Biochemist: The target is glycine cleavage system H protein from Planctomycetota: MNPEDLKYSKTHEWVQVKGKQARIGITAHAISELGDLTFLELSAEEGEVINQGDSFGEVESVKTTSELYSPISGKVIAVNEDLGDMLDELTDDPYETGWMIEVEIATPDEIEELLGNEAYEKHCQD

The starting design is an 85-residue minibinder: DEILRELIEELIFLIERLPNSVERAIDRIERDVRRAREVADRDPEEFRRLLRKIERKIDRAIRRFIFNISFIVEVIIEILRELEQ

This is the structural model for those sequences.
Amino acid sequence: MNPEDLKYSKTHEWVQVKGKQARIGITAHAISELGDLTFLELSAEEGEVINQGDSFGEVESVKTTSELYSPISGKVIAVNEDLGDMLDELTDDPYETGWMIEVEIATPDEIEELLGNEAYEKHCQD
Amino acid sequence: DEILRELIEELIFLIERLPNSVERAIDRIERDVRRAREVADRDPEEFRRLLRKIERKIDRAIRRFIFNISFIVEVIIEILRELEQ
Repeated sequence: MNPEDLKYSKTHEWVQVKGKQARIGITAHAISELGDLTFLELSAEEGEVINQGDSFGEVESVKTTSELYSPISGKVIAVNEDLGDMLDELTDDPYETGWMIEVEIATPDEIEELLGNEAYEKHCQD
Repeated sequence: DEILRELIEELIFLIERLPNSVERAIDRIERDVRRAREVADRDPEEFRRLLRKIERKIDRAIRRFIFNISFIVEVIIEILRELEQ
């Protein structure tokens, strides 16, 4: 997994572009900030059209509950429905095993709005 | 004394979080139930998929609730230990 090949939102979601499709998840930094994860539910449905900034789920730790926001607009083509039963795997491998939804990209220009790895790392220091 | 204050604040947060998480889980399950009703006669395979999804969501909601209750008990025990010193 190459972090430099990903795009990132300011709310700590990553995007992996695969042709006209993209995978979305949360970063290792997000997991570090949340702490011990206790709950994950992905509310997005296969076939659903989501807009940039729409919630596609929620994640919870012992200390906080957080919404998951889509960095891009698209049609949901897959949901990693079993991930809520595999929180250890999400924690250990957020960029491969820990993918959350897969979308058919509706608005490619939105990808260009996202942060690259260097800009995202700087954002995490703020 | 600061430790005790922090534990009490944590306890209050955890107790207040319980009903909100249950309410959100119920809302999401109800949405899946409505979708299942929409397809029940027209798409038996999608209907069965949605029923399995609903079952998993209910199971996760129950486990989440039990875990959160158990963690509240642990915080109460820590508070009691602080009071015994």

Where does it sit?

Structural biologist: Its two helices lie against a largely acidic surface. Helix 1 reaches target Glu41, Glu58, Glu60 and Lys63. Helix 2 shares those glutamates, pairs with target Glu45, Glu81 and Asp85, and rests against Thr38, Phe39, Val62 and Gly84. All structures and outcomes here are computed, and none has experimental support.

Biochemist: The first trial is F71L, in helix 2. What is the verdict?

Structural biologist: Beneficial, by prediction, so it becomes the parent sequence, the best design so far. Binder Phe71 packs against target Val62, whereas leucine only grazes it. Elsewhere, binder Arg17 gains a hydrogen bond to target Thr65, and binder Lys53 a salt bridge to Glu81. The smaller side chain may let the helices settle differently.

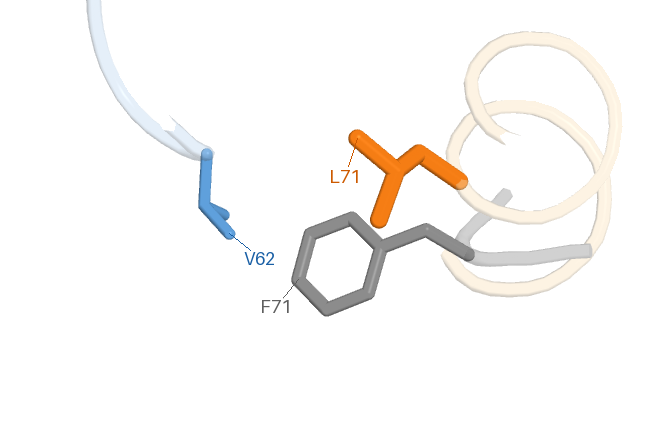
F71L beside target Val62, with the old side chain gray, the new one orange and target residues blue. Each close-up shows one of several predicted models, with close polar atoms joined by dashes; the text counts only contacts that most of the models share.

Biochemist: Should R24K with R49K be avoided?

Structural biologist: No, the pair boosts predicted binding and is kept. In helix 1, Arg24 pairs with target Glu58, while lysine bridges both Glu58 and Glu67. In helix 2, Lys49 loses the arginine's salt bridge to target Glu81. The wider charge pairing may help, but neither substitution is tested alone.

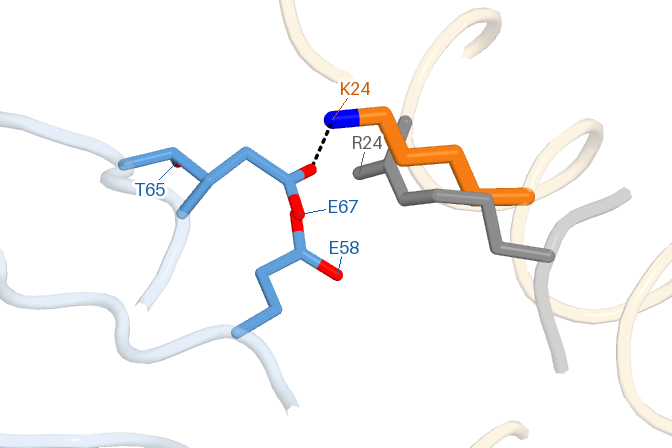
R24K with target Glu58, Thr65 and Glu67.

Biochemist: How does R60L, in helix 2, rank against the parent sequence?

Structural biologist: Below it in the predictions, so Arg60 stays. That arginine forms salt bridges with target Glu41 and Asp85 and a hydrogen bond to the Glu81 backbone. Leucine merely brushes target Phe39, apparently too little to repay the lost polar contacts.

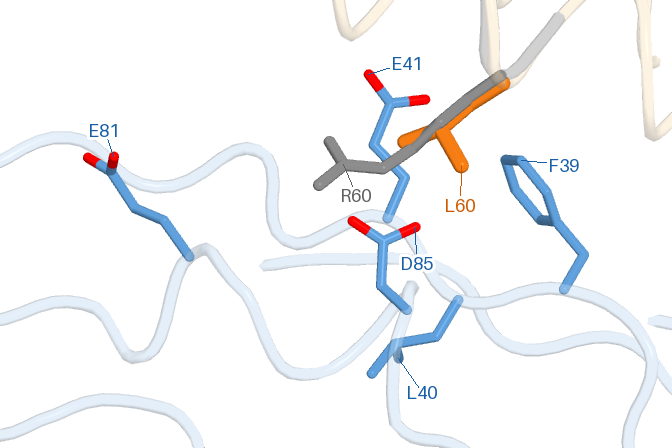
R60L with target Phe39, Glu41, Glu81 and Asp85.

Biochemist: Does R60L together with R31K and D59R improve recognition of the target?

Structural biologist: Yes, predicted recognition improves, and all three carry forward. Binder Asp59 has no stable contact, but Arg59 pairs with target Asp85, while Leu60 now nestles against Gly84. Binder position 31 stays off the interface. Since R60L alone does worse, its companions matter, most plausibly because Arg59 replaces the missing positive charge.

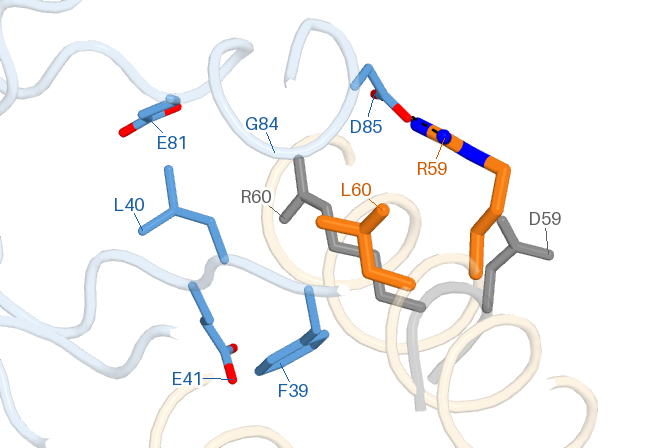
R60L and D59R with target Glu41, Glu81, Gly84 and Asp85.

Biochemist: Tell me if R17K with L60M compromises binding.

Structural biologist: Yes, severely in the prediction, which no longer places the binder reliably. In the parent sequence, Leu60 meets target Gly84, and helix 1's Arg17 pairs with target Glu60 while hydrogen bonding to Thr65 and the backbone of Ser61 and Val62. Lysine keeps the charge but probably cannot reproduce that network, though methionine may share the blame.

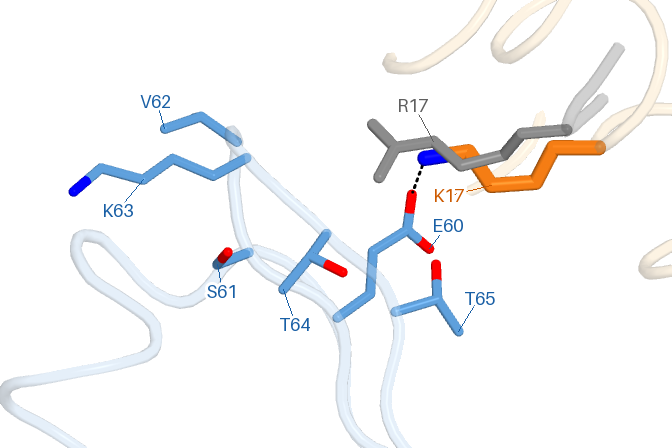
R17K with target Glu60, Ser61, Val62 and Thr65.

Biochemist: And the verdict on R63Q, in helix 2?

Structural biologist: Detrimental, as modelled. Binder Arg63 forms a salt bridge with target Asp85 and a hydrogen bond to the Gly84 backbone. Uncharged glutamine holds neither, and binder Lys57 also slips off target Glu41. Those losses together may account for the drop.

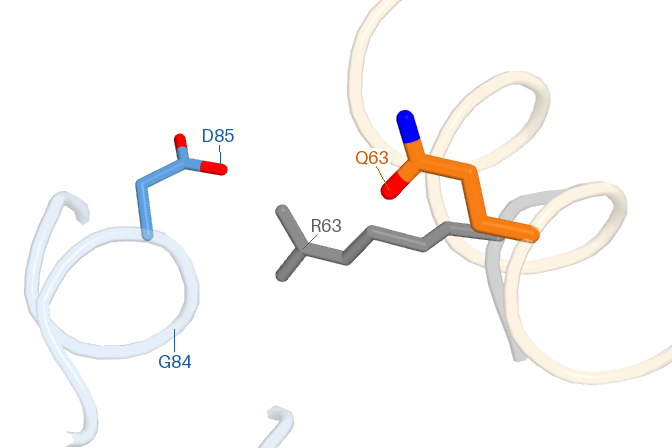
R63Q with target Gly84 and Asp85.

Biochemist: Should we avoid F67T with V73K, both in helix 2?

Structural biologist: No, predicted binding rises, and both join the parent sequence. Binder Phe67 lies against target Thr38 and Val62, while threonine keeps only Thr38. Position 73 has no lasting contact either way. The contacts do not explain the gain, although lysine adds positive charge to a binder facing an acidic protein.

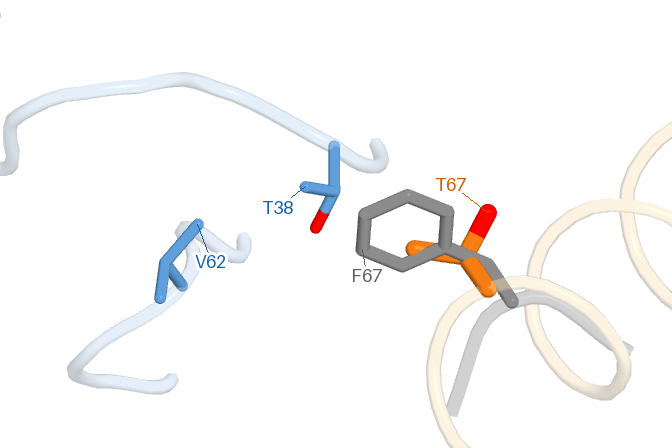
F67T with target Thr38 and Val62.

Biochemist: Where does a variant with R17W, R56H and L60A rank?

Structural biologist: Far below the parent sequence, with no dependable predicted pose. Tryptophan cannot supply Arg17's salt bridge to target Glu60. Mostly neutral histidine is a poor stand-in for binder Arg56, which pairs with target Glu81 and Asp82, and alanine shortens the lightly touching Leu60. Any of these could contribute.

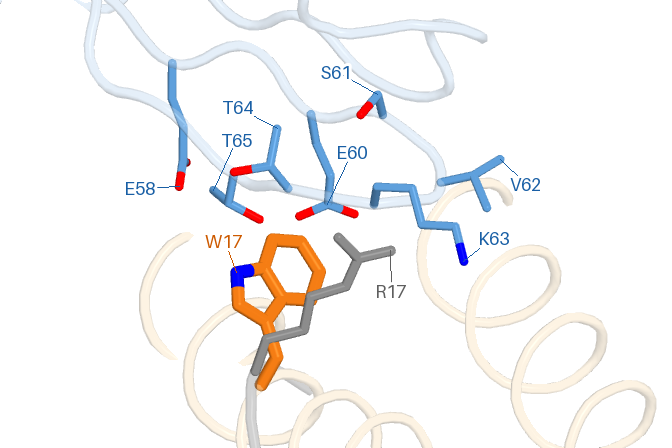
R17W, with the variant overlaid on the earlier design's pose, near target Glu60, Ser61, Val62 and Thr65.

Biochemist: Do P19A, S21A and I66A together improve recognition?

Structural biologist: Yes, computed recognition improves, and the alanines are retained. None of these binder positions holds onto the target, before or after. Binder Arg17 regains a hydrogen bond to the target's Val62 backbone, while binder Phe13 leaves Lys63 and Thr64. Alanine favors helices more than proline or serine does, so a steadier helix 1 is one possible explanation.

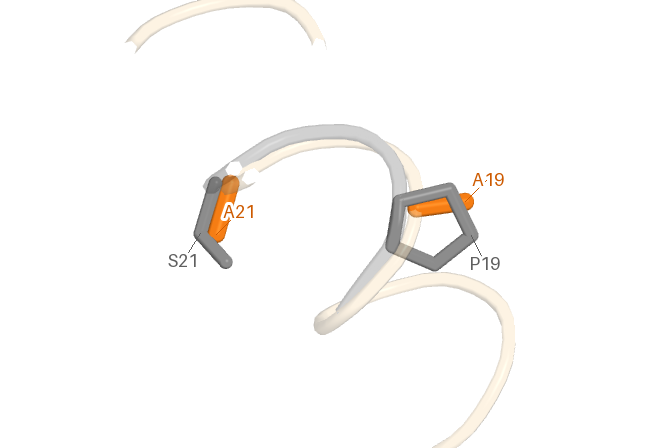
P19A and S21A, with no target residue close enough to draw.

Biochemist: Does R17A on its own compromise binding?

Structural biologist: Yes, predicted binding falls sharply. Alanine loses the packing and salt bridge with target Glu60 and the hydrogen bonds to the Ser61 and Val62 backbone. Binder Asn68 and Leu71 also let go of target Glu60 and Val62, respectively. This trial isolates Arg17 and suggests that it anchors the neighboring interface too.

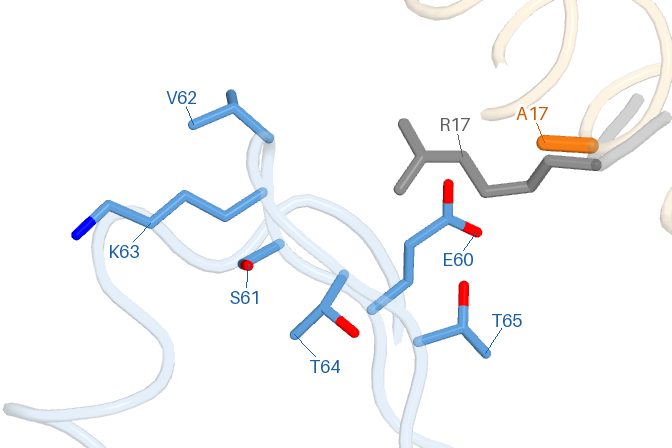
R17A with target Glu60, Ser61 and Val62.

Biochemist: What is the verdict on F13I, R35W and K57N together?

Structural biologist: Detrimental in the prediction. In helix 1, Ile13 loses phenylalanine's faint touch on target Lys63, and Trp35 gives up a salt bridge to Glu45. In helix 2, Asn57 scarcely reaches target Glu41, where lysine packs. Binder Arg28 also loses target Glu58. Weaker charge pairing is a likely cause, but no single substitution can be blamed.

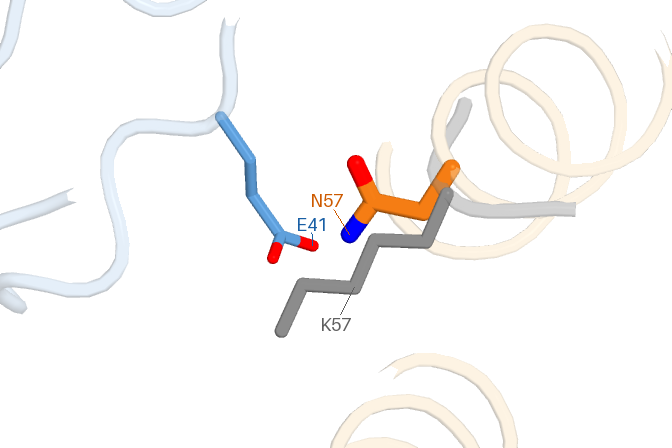
K57N with target Glu41.

Biochemist: Should L60E with R63Q be avoided?

Structural biologist: Yes, expected binding drops steeply. The binder's new Glu60 trades packing on target Gly84 for a negative charge near Asp85, just as Gln63 abandons the salt bridge there. R63Q alone costs less in an earlier parent sequence, which suggests that repulsion adds to the damage.

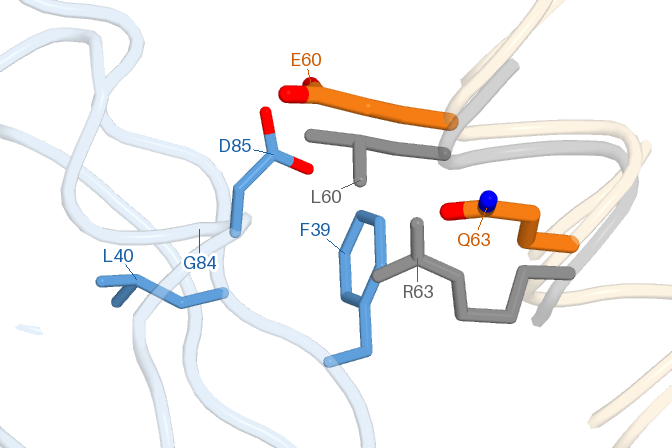
L60E and R63Q with target Gly84 and Asp85.

Biochemist: How does K49F with R63L rank?

Structural biologist: About level in predicted binding, so the parent sequence stands. Binder position 49 swaps a glancing contact with target Glu46 for one with Glu81. Leu63 loses the salt bridge to target Asp85, so that bridge seems dispensable in this combination. The contacts leave unclear why this pair is tolerated when R63Q is not.

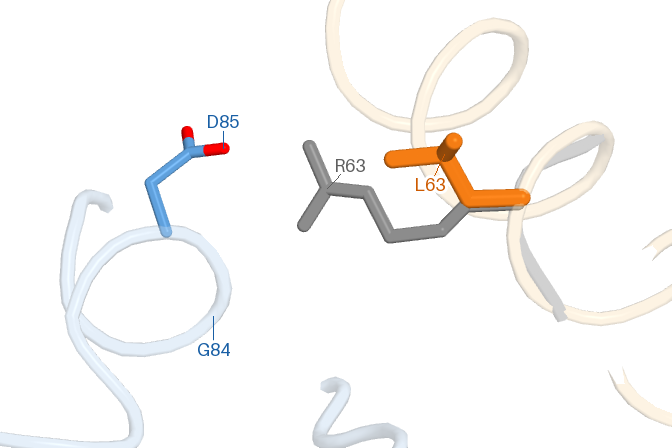
R63L with target Gly84 and Asp85.

Biochemist: Does R35W with L71P improve recognition?

Structural biologist: No, modelled recognition worsens. Binder Trp35 again loses target Glu45, and Pro71 loses leucine's packing against Val62. Binder Arg17 also parts from target Glu60 and Ser61. Proline lacks the backbone hydrogen a helix needs, so it may distort helix 2 and unsettle the anchor, though its effect is not isolated.

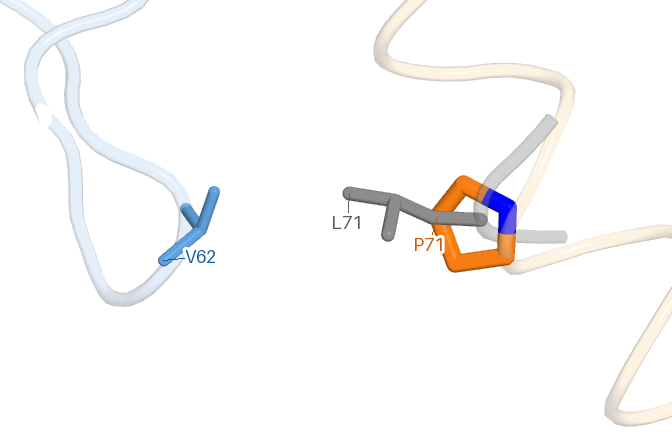
L71P with target Val62.

Biochemist: Tell me whether D32P, R59E and L60E compromise binding.

Structural biologist: Yes, heavily, according to the prediction. Pro32 removes a negative charge near target Glu45 but risks kinking helix 1. Binder Glu59 cannot keep arginine's salt bridge to target Asp85, and binder Glu60 leaves Gly84 and sits near target Glu41. Adding acids opposite an acidic surface probably hurts.

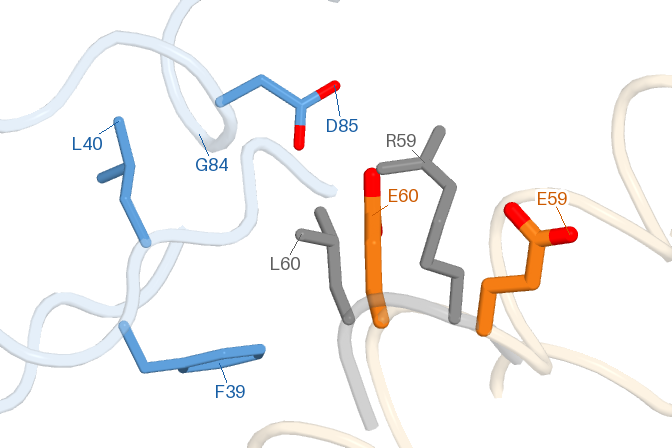
L60E and R59E with target Phe39, Gly84 and Asp85.

Biochemist: Your verdict on R56H, L60V and L71V?

Structural biologist: Predicted to be detrimental. Binder His56 exchanges packing and a salt bridge with target Glu81 for a hydrogen bond to Asp85. Val60 shifts from target Gly84 to Phe39, and Val71 hardly reaches Val62. Binder Arg17 and Arg59 also lose their salt bridges, so the shorter side chains may collectively alter how the binder sits.

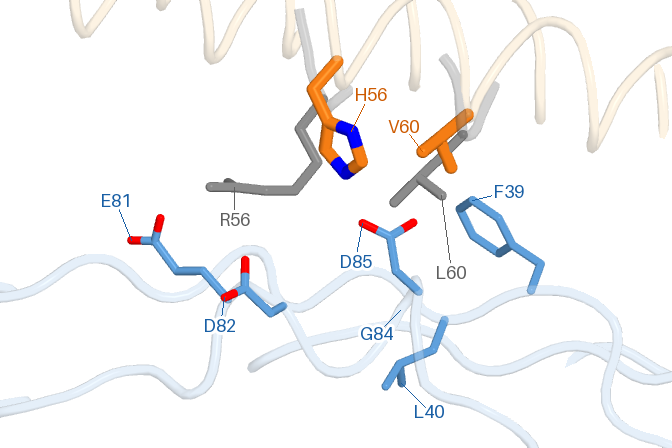
L60V and R56H with target Phe39, Glu81, Gly84 and Asp85.

Biochemist: Which design is best overall?

Structural biologist: The parent sequence that emerges from the alanine trial. It ranks far above the start in the predictions, with a confidently modelled interface, and carries P19A, S21A, R24K, R31K, R49K, D59R, R60L, I66A, F67T, F71L and V73K: DEILRELIEELIFLIERLANAVEKAIDRIEKDVRRAREVADRDPEEFRKLLRKIERKIRLAIRRFATNISLIKEVIIEILRELEQ

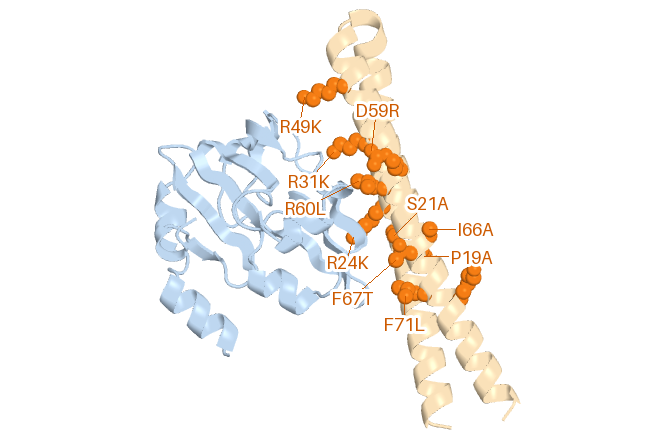
The final complex, with the target pale blue, the binder pale orange and side chains that differ from the start as orange spheres.

Biochemist: So what does this target want from a binder?

Structural biologist: Above all, the predictions favor arginine at binder position 17, pairing with target Glu60 and hydrogen bonding to the adjoining backbone. They also favor a broad positive face: binder Lys24, Arg28 and Arg64 around target Glu58, Arg35 at Glu45, Lys53 and Arg56 at Glu81, and Arg59 with the more negotiable Arg63 at Asp85.

The preferred packing residues are modest in size: binder Leu71 on target Val62, Thr67 on Thr38, and Leu60 on Gly84, the last in company with Arg59. The predictions argue against replacing Arg17 and, less directly, against acids at binder positions 59 and 60, prolines within the helices, and removing positive charges without compensation nearby.